# Side-chain replacements in a minibinder against a DUF115 protein

Target sequence: MEVNDFYWYSRQITDQLAPKISPKYRPIVLASGGAGAWDLAIPILVGALSKEDVVITTAEKDALRELMEFRREPLTYLEQIRTSD

Starting binder: DDEEDFDEEEQAILELFRKLVEFENGDDADESDIKEIVKEAKKNPDLAYIVDILKDLVEFGFSVKDIIIALKLLVKSQGLDRLKKVIDKAEEN

Computed backbone of the complex, before any changes:
């Protein structure tokens, strides 16, 4: 994965998943992404999905894992996210 | 100067950031002082929201530097100009 791919996929998955998190976390995720700070937006989005017990698809979780691994972020909260499929 | 314009709750959030920097640097940080600062800051609903997010970002493992950046972006997006001034002051540490 190249850096430009990271930005593009981060925006795509955030647009898809941000509606599923509450108004508590959604503004900070969108503000971070809107400023181009995807290195902040993605880990915050993952933490929020985990904290709020949001169920996502396996494809969505795999997309988040790839982004987190590209950034060398811990996967602790990501692995706690449950999948619907 | 700028700190003299902050009310008690705003001064408490500024002090909270200062203590978090001390904690991250391995300096002696008293958990009970941090809890009391959090309690004072939460008396204002906007500050309660910011403190709640801050605590979650610490739990998620973000550095204090990244927490400050993310919270500045949040308060800017929400039009919370006074809180932005408080966070800008904390960044000067």

The target was a DUF115 domain-containing protein from Actinomycetes, possibly a single domain of it. The mostly helical site offered nonpolar side chains (Pro27, Ile28, Leu40, Pro43, Ile44), two tyrosines (Tyr25, Tyr77) and charged groups, including Lys24 and Lys51. The 93-residue binder met it with helices 3 and 4 and the loop between them.

All structures were modelled, and all binding effects were predicted from those models rather than measured. Each round modified the parent sequence, meaning the best design up to that point. Replacements always refer to the binder.

## Round 1: Asn33, Ser52, Trp60

This round put asparagine in place of Asp33, serine in place of Asp52 and tryptophan in place of Phe60. Asp33 lay off the interface. In helix 3, Asp52 formed a salt bridge with target Lys24, and Phe60 rested against target Tyr25, Gly47, Lys51 and Tyr77.

The predicted effect was neutral, so the parent stayed. Trp60 additionally reached target Ile44 and Ala48, while Ser52 held Lys24 by a hydrogen bond. Gains and losses may have cancelled.

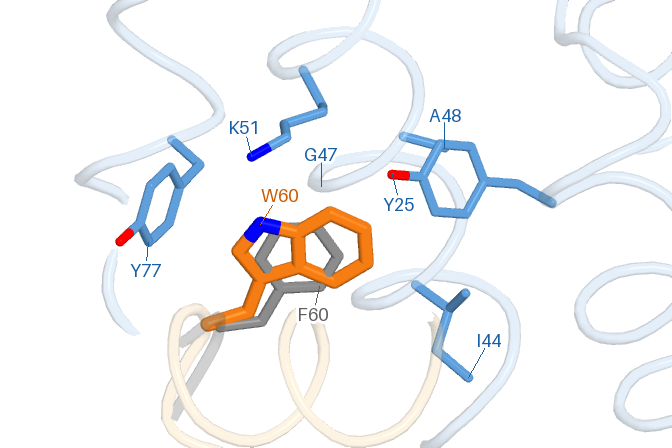
Tryptophan (new, orange) in place of Phe60 (old, gray), with target Tyr25, Ile44, Gly47, Ala48, Lys51 and Tyr77 in blue. Each close-up shows one of several predicted models, with close polar atoms joined by dashes; the text follows the consensus of the predictions, so the two can differ.

## Round 2: Val53, Leu59, Tyr70, Asn73

Valine went in place of Ile53, leucine in place of Glu59, tyrosine in place of Ala70 and asparagine in place of Leu73. In helix 3, Ile53 touched target Lys24 and Tyr25, and Glu59 paired with target Lys51. In helix 4, Ala70 met target Ile28, and Leu73 covered target Ala31, Ser32 and Ala35.

The modelled interaction became much weaker, with no reliable binding geometry. Crowding at 70, a lost charge pair or reduced nonpolar contact could each have contributed.

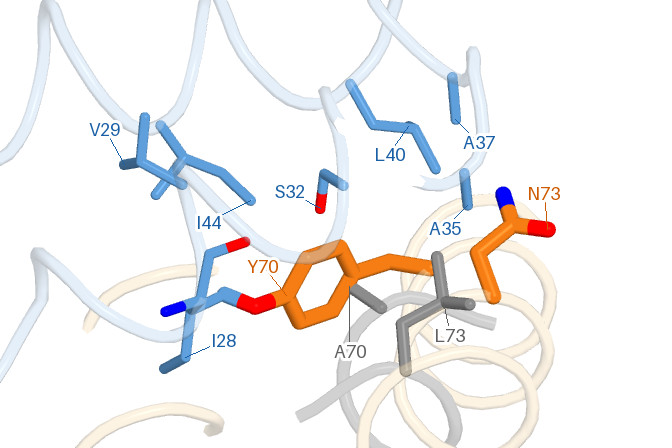
Tyrosine in place of Ala70 and asparagine in place of Leu73, near target Ile28, Ser32 and Ala35.

## Round 3: Ser57

The sole replacement was serine in place of Leu57, which lay against target Ile44 from helix 3.

The predicted effect was strongly negative, and the binder's placement became uncertain. A small polar side chain probably could not cover this hydrophobic patch.

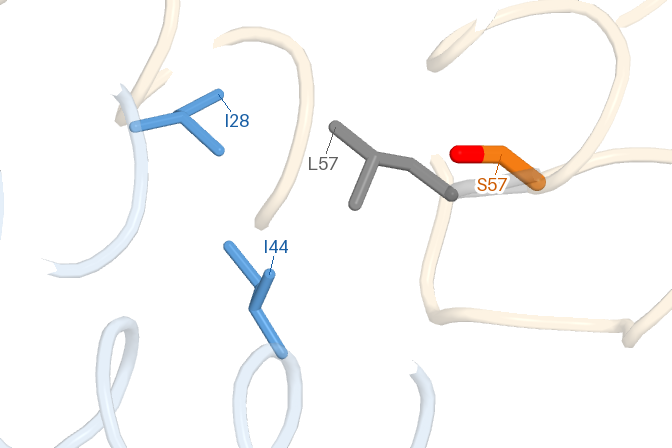
Serine in place of Leu57, with target Ile28 and Ile44.

## Round 4: Ala77

Alanine was tried in place of binder Ser77, a helix 4 residue that grazed target Pro27 and Ala31.

The modelled interaction was essentially unchanged, and the parent stood. Ala77 only brushed target Ala31, suggesting that the hydroxyl had contributed little.

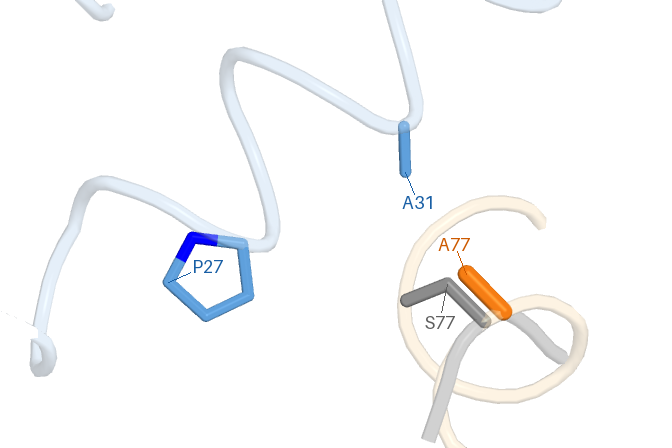
Alanine in place of Ser77, beside target Pro27 and Ala31.

## Round 5: Val76

Helix 4 received valine in place of Lys76, which had no lasting target contact.

The predicted effect was negligible, and lysine stayed. Valine also made no steady contact.

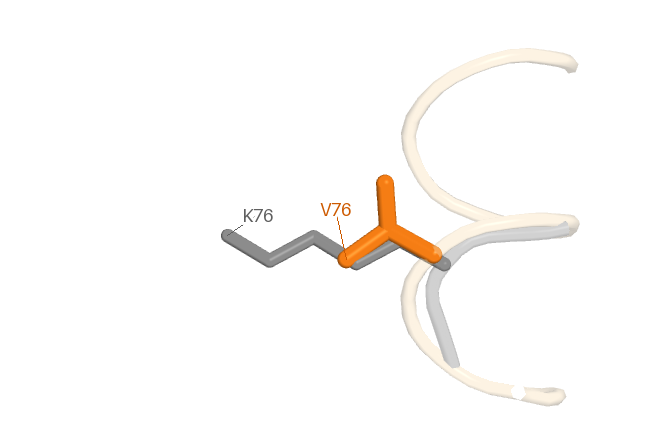
Valine in place of Lys76, with no target residue close enough to draw.

## Round 6: Asn49, Asn56, Tyr57, Asp59

Helix 3 took asparagine in place of both Tyr49 and Asp56, tyrosine in place of Leu57 and aspartate in place of Glu59. Tyr49 hydrogen-bonded to the backbone of target Lys24, and Asp56 bound that lysine's side chain and target Tyr25. Leu57 and Glu59 met target Ile44 and Lys51, respectively.

The modelled interaction weakened sharply, leaving no dependable arrangement. Disturbing the polar network while enlarging residue 57 may have been too much.

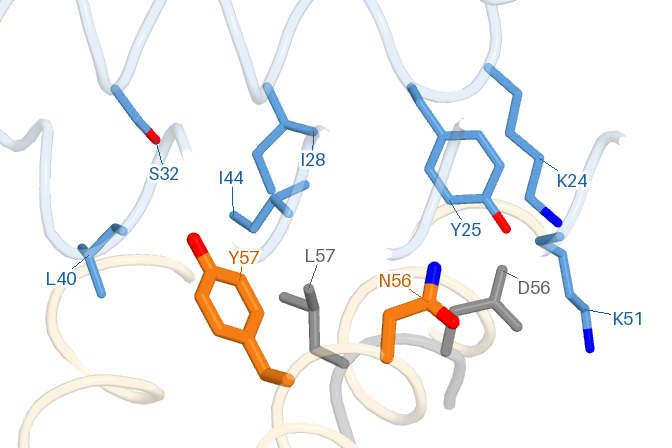
Tyrosine in place of Leu57 and asparagine in place of Asp56, overlaid on the parent's pose near target Lys24, Tyr25 and Ile44.

## Round 7: Ala59, Tyr62, Arg70, Met74

The replacements were alanine in place of Glu59, tyrosine in place of Phe62, arginine in place of Ala70 and methionine in place of Leu74. Glu59 paired with target Lys51, and the loop residue Phe62 covered target Leu40, Pro43 and Ile44. Ala70 and Leu74 both touched target Ile28, with Leu74 also reaching Pro27.

The predicted effect was heavily negative, and no trustworthy pose emerged. A bulky charge beside Ile28 was one plausible cause among several.

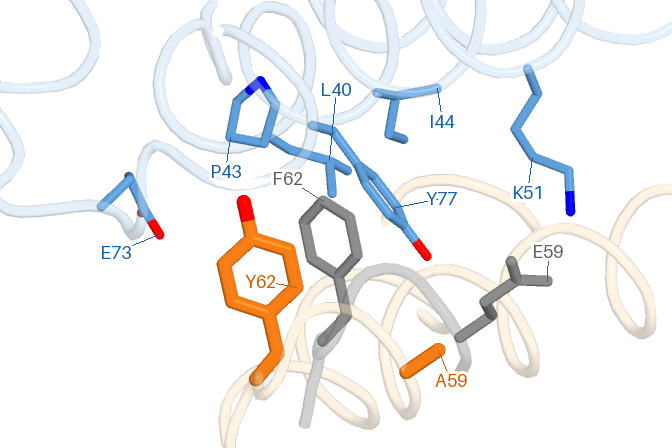
Tyrosine in place of Phe62 and alanine in place of Glu59, near target Leu40, Pro43, Ile44 and Lys51.

## Round 8: Arg53, Val66, Ile74

This variant carried arginine in place of Ile53, valine in place of Asp66 and isoleucine in place of Leu74. The old residues touched target Lys24 and Tyr25, Leu40, and Pro27 and Ile28, respectively.

A far weaker modelled interaction followed, without a well-defined placement. Arg53 may have repelled target Lys24, though it was never tested alone.

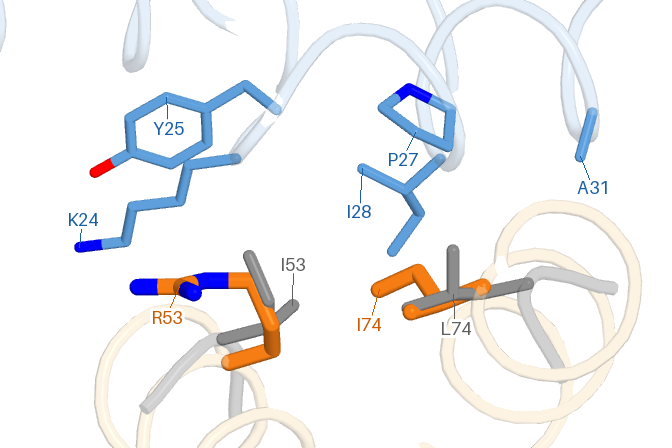
Arginine in place of Ile53 and isoleucine in place of Leu74, overlaid on the parent's pose near target Lys24, Tyr25 and Ile28.

## Round 9: Arg66

Arginine went in place of Asp66, which leaned on target Leu40 from helix 4.

Predicted binding stayed about level, and the parent was retained. Arg66 kept that contact, hydrogen-bonded to the backbone of target Asp39 and formed a salt bridge with target Glu73. Competition from water may have limited the value of these bonds.

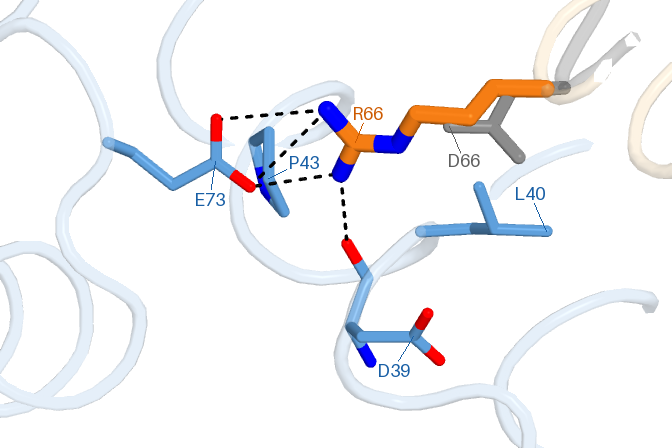
Arginine in place of Asp66, with target Asp39, Leu40, Pro43 and Glu73.

## Round 10: Leu53, Tyr56, Val73

Leucine went in place of Ile53, tyrosine in place of Asp56 and valine in place of Leu73. Ile53 and Asp56 both engaged target Lys24 and Tyr25, while Leu73 spanned target Ala31, Ser32 and Ala35.

The predicted effect was strongly negative, and the docking was unreliable. Losing the carboxylate at 56 could have mattered, as could shortening residue 73.

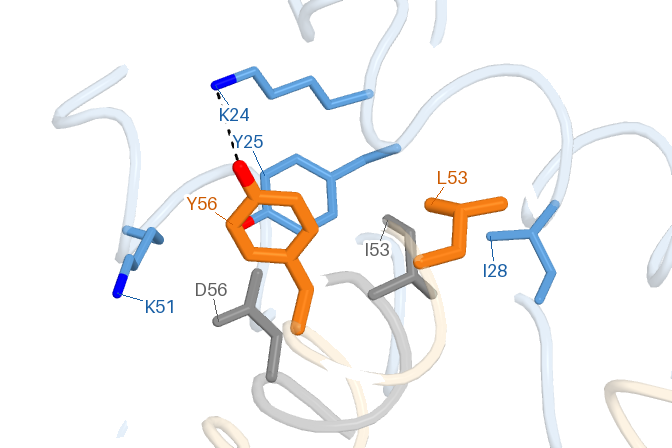
Tyrosine in place of Asp56 and leucine in place of Ile53, near target Lys24 and Tyr25.

## Round 11: Glu12, Met60, Ile62, Met73

This round combined glutamate in place of Ala12, methionine in place of both Phe60 and Leu73, and isoleucine in place of Phe62. Ala12 lay off the interface. The phenylalanines covered the target surface around Gly47 and Pro43, and Leu73 the patch around Ser32.

The modelled interaction got weaker. Met60 lost target Tyr77, and Ile62 lost target Leu40 and Pro43, although Met73 added target Ala37. The broad aromatic rings probably covered this surface better.

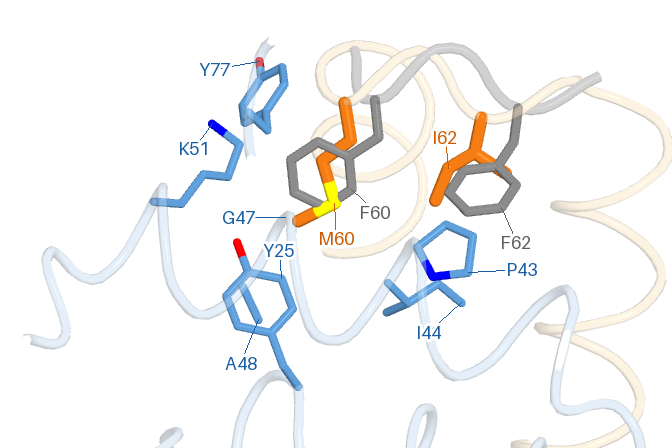
Methionine in place of Phe60 and isoleucine in place of Phe62, near target Tyr25, Pro43, Ile44 and Tyr77.

## Round 12: Leu69

Leucine was tried in place of Ile69, a helix 4 neighbour of target Leu40.

The predicted effect was minimal, so isoleucine remained. Leucine made the same contact, suggesting that either branching pattern fitted.

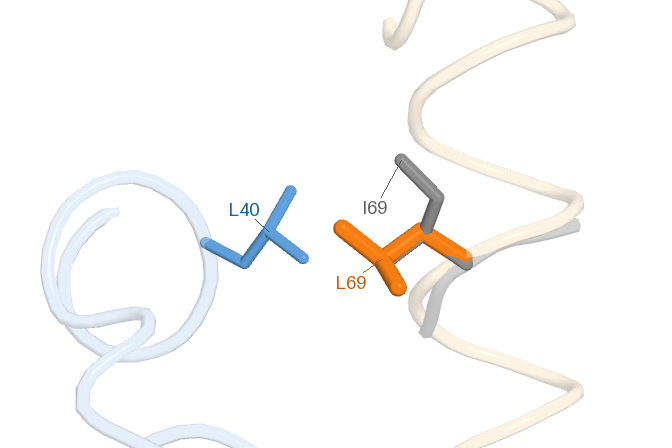
Leucine in place of Ile69, beside target Leu40.

## Round 13: Asn59, Ile70, Asp74

The variant had asparagine in place of Glu59, isoleucine in place of Ala70 and aspartate in place of Leu74. Glu59 paired with target Lys51, while the other two sat on the target's Pro27–Ile28 patch.

The modelled interaction was much weaker. Ile70 additionally reached target Leu40 and Ile44, but the salt bridge vanished, Asp74 lost Pro27, and binder Tyr49 released target Lys24. Placing a carboxylate against Ile28 was probably costly.

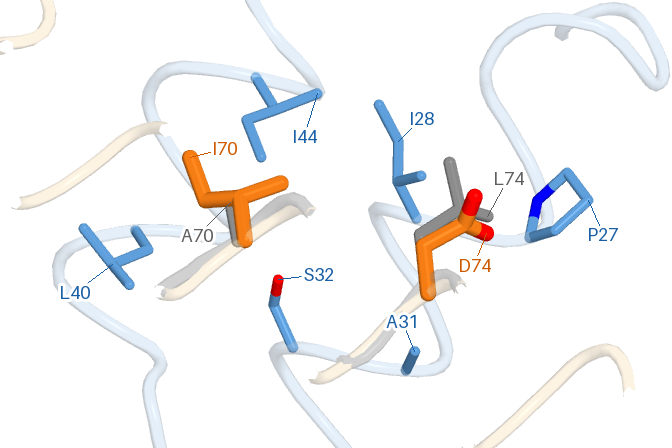
Isoleucine in place of Ala70 and aspartate in place of Leu74, near target Pro27, Ile28 and Leu40.

## Round 14: Lys9, Pro31, Trp60

Lysine went in place of Glu9, proline in place of Glu31 and tryptophan in place of Phe60. Neither glutamate steadily touched the target, whereas Phe60 met target Tyr25, Gly47, Lys51 and Tyr77.

The predicted effect was positive, and this became the parent sequence. Trp60 gave up Lys51 but gained target Ile44 and Ala48, and binder Asp56 formed a salt bridge with Lys51. The larger ring may have helped, but round 1 included it without a net gain, so the distant replacements could also have mattered.

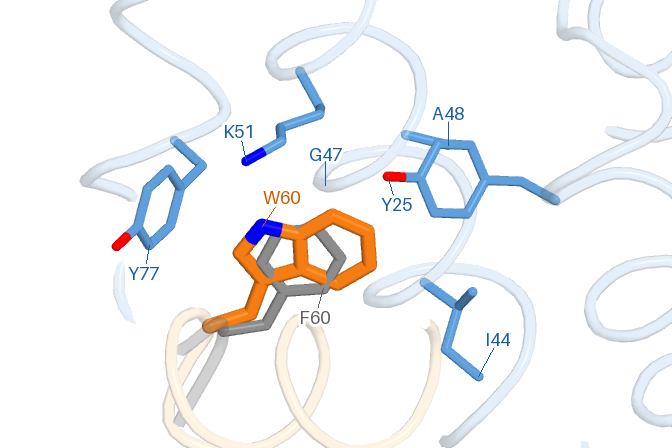
Tryptophan in place of Phe60, among target Tyr25, Ile44, Gly47, Ala48, Lys51 and Tyr77.

## Round 15: Val76

Valine in place of Lys76 was tried on the new parent, where the lysine still lacked steady target contacts.

The modelled interaction got stronger, and the replacement was carried forward. Val76 made no lasting contact either, so the interface explained neither the gain nor the difference from round 5.

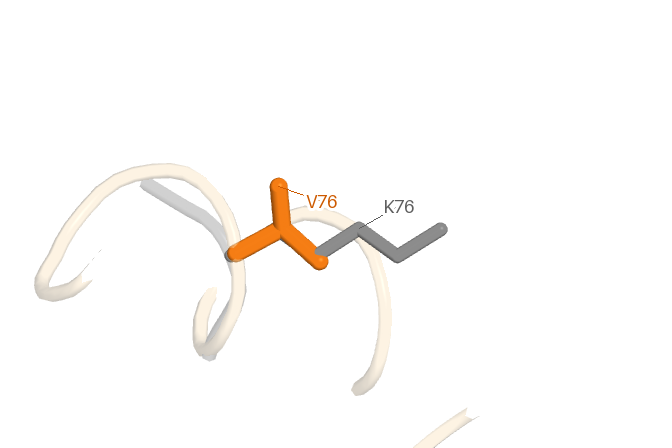
Valine in place of Lys76, with no target residue near enough to show.

## Round 16: Tyr50, Ser52, Arg66, Met73

This round put tyrosine in place of Ile50, serine in place of Asp52, arginine in place of Asp66 and methionine in place of Leu73. Ile50 had no steady target contact. The others engaged target Lys24, Leu40 and the patch around Ser32, respectively.

The predicted effect was positive, giving a new parent. Ser52 hydrogen-bonded to Lys24, Arg66 again reached target Asp39 and Glu73, and Met73 preserved the leucine's contacts. Tyr50 stayed off the interface. Binder Ser77 settled against target Pro27, while Ala70 lost Ile28 and Leu74 lost Pro27. Since Arg66 alone had been neutral earlier, the benefit may have depended on the combination.

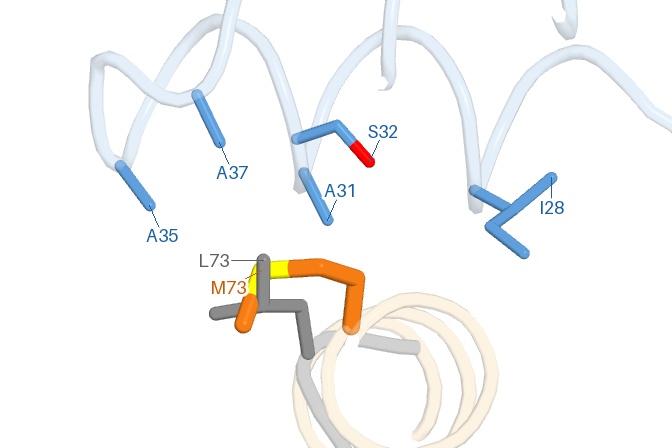
Methionine in place of Leu73, near target Ala31, Ser32 and Ala35.

## Round 17: Val52, Ile57, His59, Tyr66

The replacements were valine in place of Ser52, isoleucine in place of Leu57, histidine in place of Glu59 and tyrosine in place of Arg66. The old residues engaged target Lys24, Ile44, Lys51, and Asp39, Leu40 and Glu73, respectively.

The modelled interaction weakened, and the parent was kept. Ile57 still met Ile44, His59 hydrogen-bonded to target Tyr77, and Tyr66 to target Asp39 and Arg71. These contacts apparently did not offset losing two salt bridges and the hydrogen bond from residue 52.

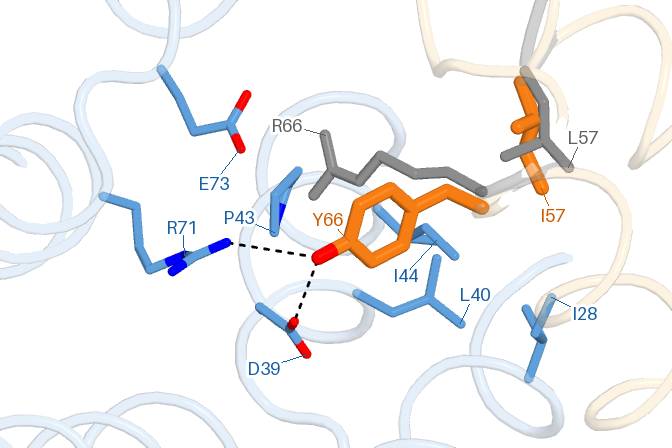
Tyrosine in place of Arg66 and isoleucine in place of Leu57, near target Asp39, Leu40, Ile44 and Arg71.

## The resulting design

The best design came from round 16 and carried Lys9, Pro31, Tyr50, Ser52, Trp60, Arg66, Met73 and Val76. Its modelled interaction was far stronger than the starting binder's, with a confidently predicted interface.

Final binder: DDEEDFDEKEQAILELFRKLVEFENGDDADPSDIKEIVKEAKKNPDLAYYVSILKDLVEWGFSVKRIIIALKMLVVSQGLDRLKKVIDKAEEN

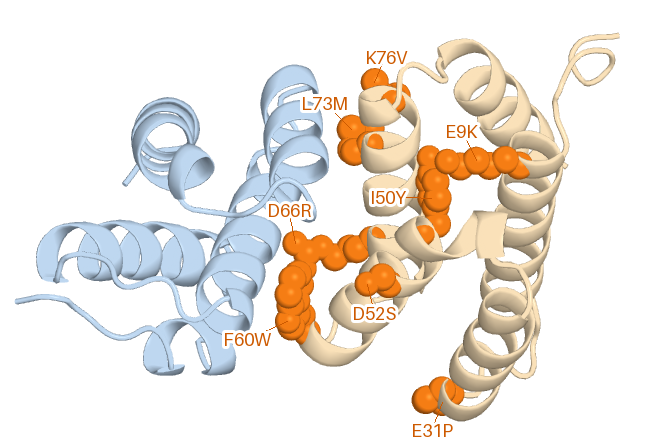
The final complex, with the target pale blue, the binder pale orange and side chains that differ from the start as orange spheres.

## What the predictions favored

The predictions favored a hydrophobic center: binder Leu57 against target Ile44, with aromatic rings at 60 and 62 covering the surface from target Tyr25 to Leu40 and Pro43. On helix 4, they accepted isoleucine or leucine at 69 and leucine or methionine at 73, with Leu74 against target Ile28.

Around that center, the preferred binder kept Tyr49 and Ile53 against target Lys24, and acidic Asp56 and Glu59 facing the target's lysines. Position 52 accepted aspartate or serine, and Arg66 could reach target Glu73.

The clearest thing to avoid was a small polar residue at 57. Enlarging Ala70, replacing Ile53, Asp56, Glu59 or Leu74, and removing the aromatic rings also accompanied weaker predicted binding, but only in combinations, so their individual costs remained unknown.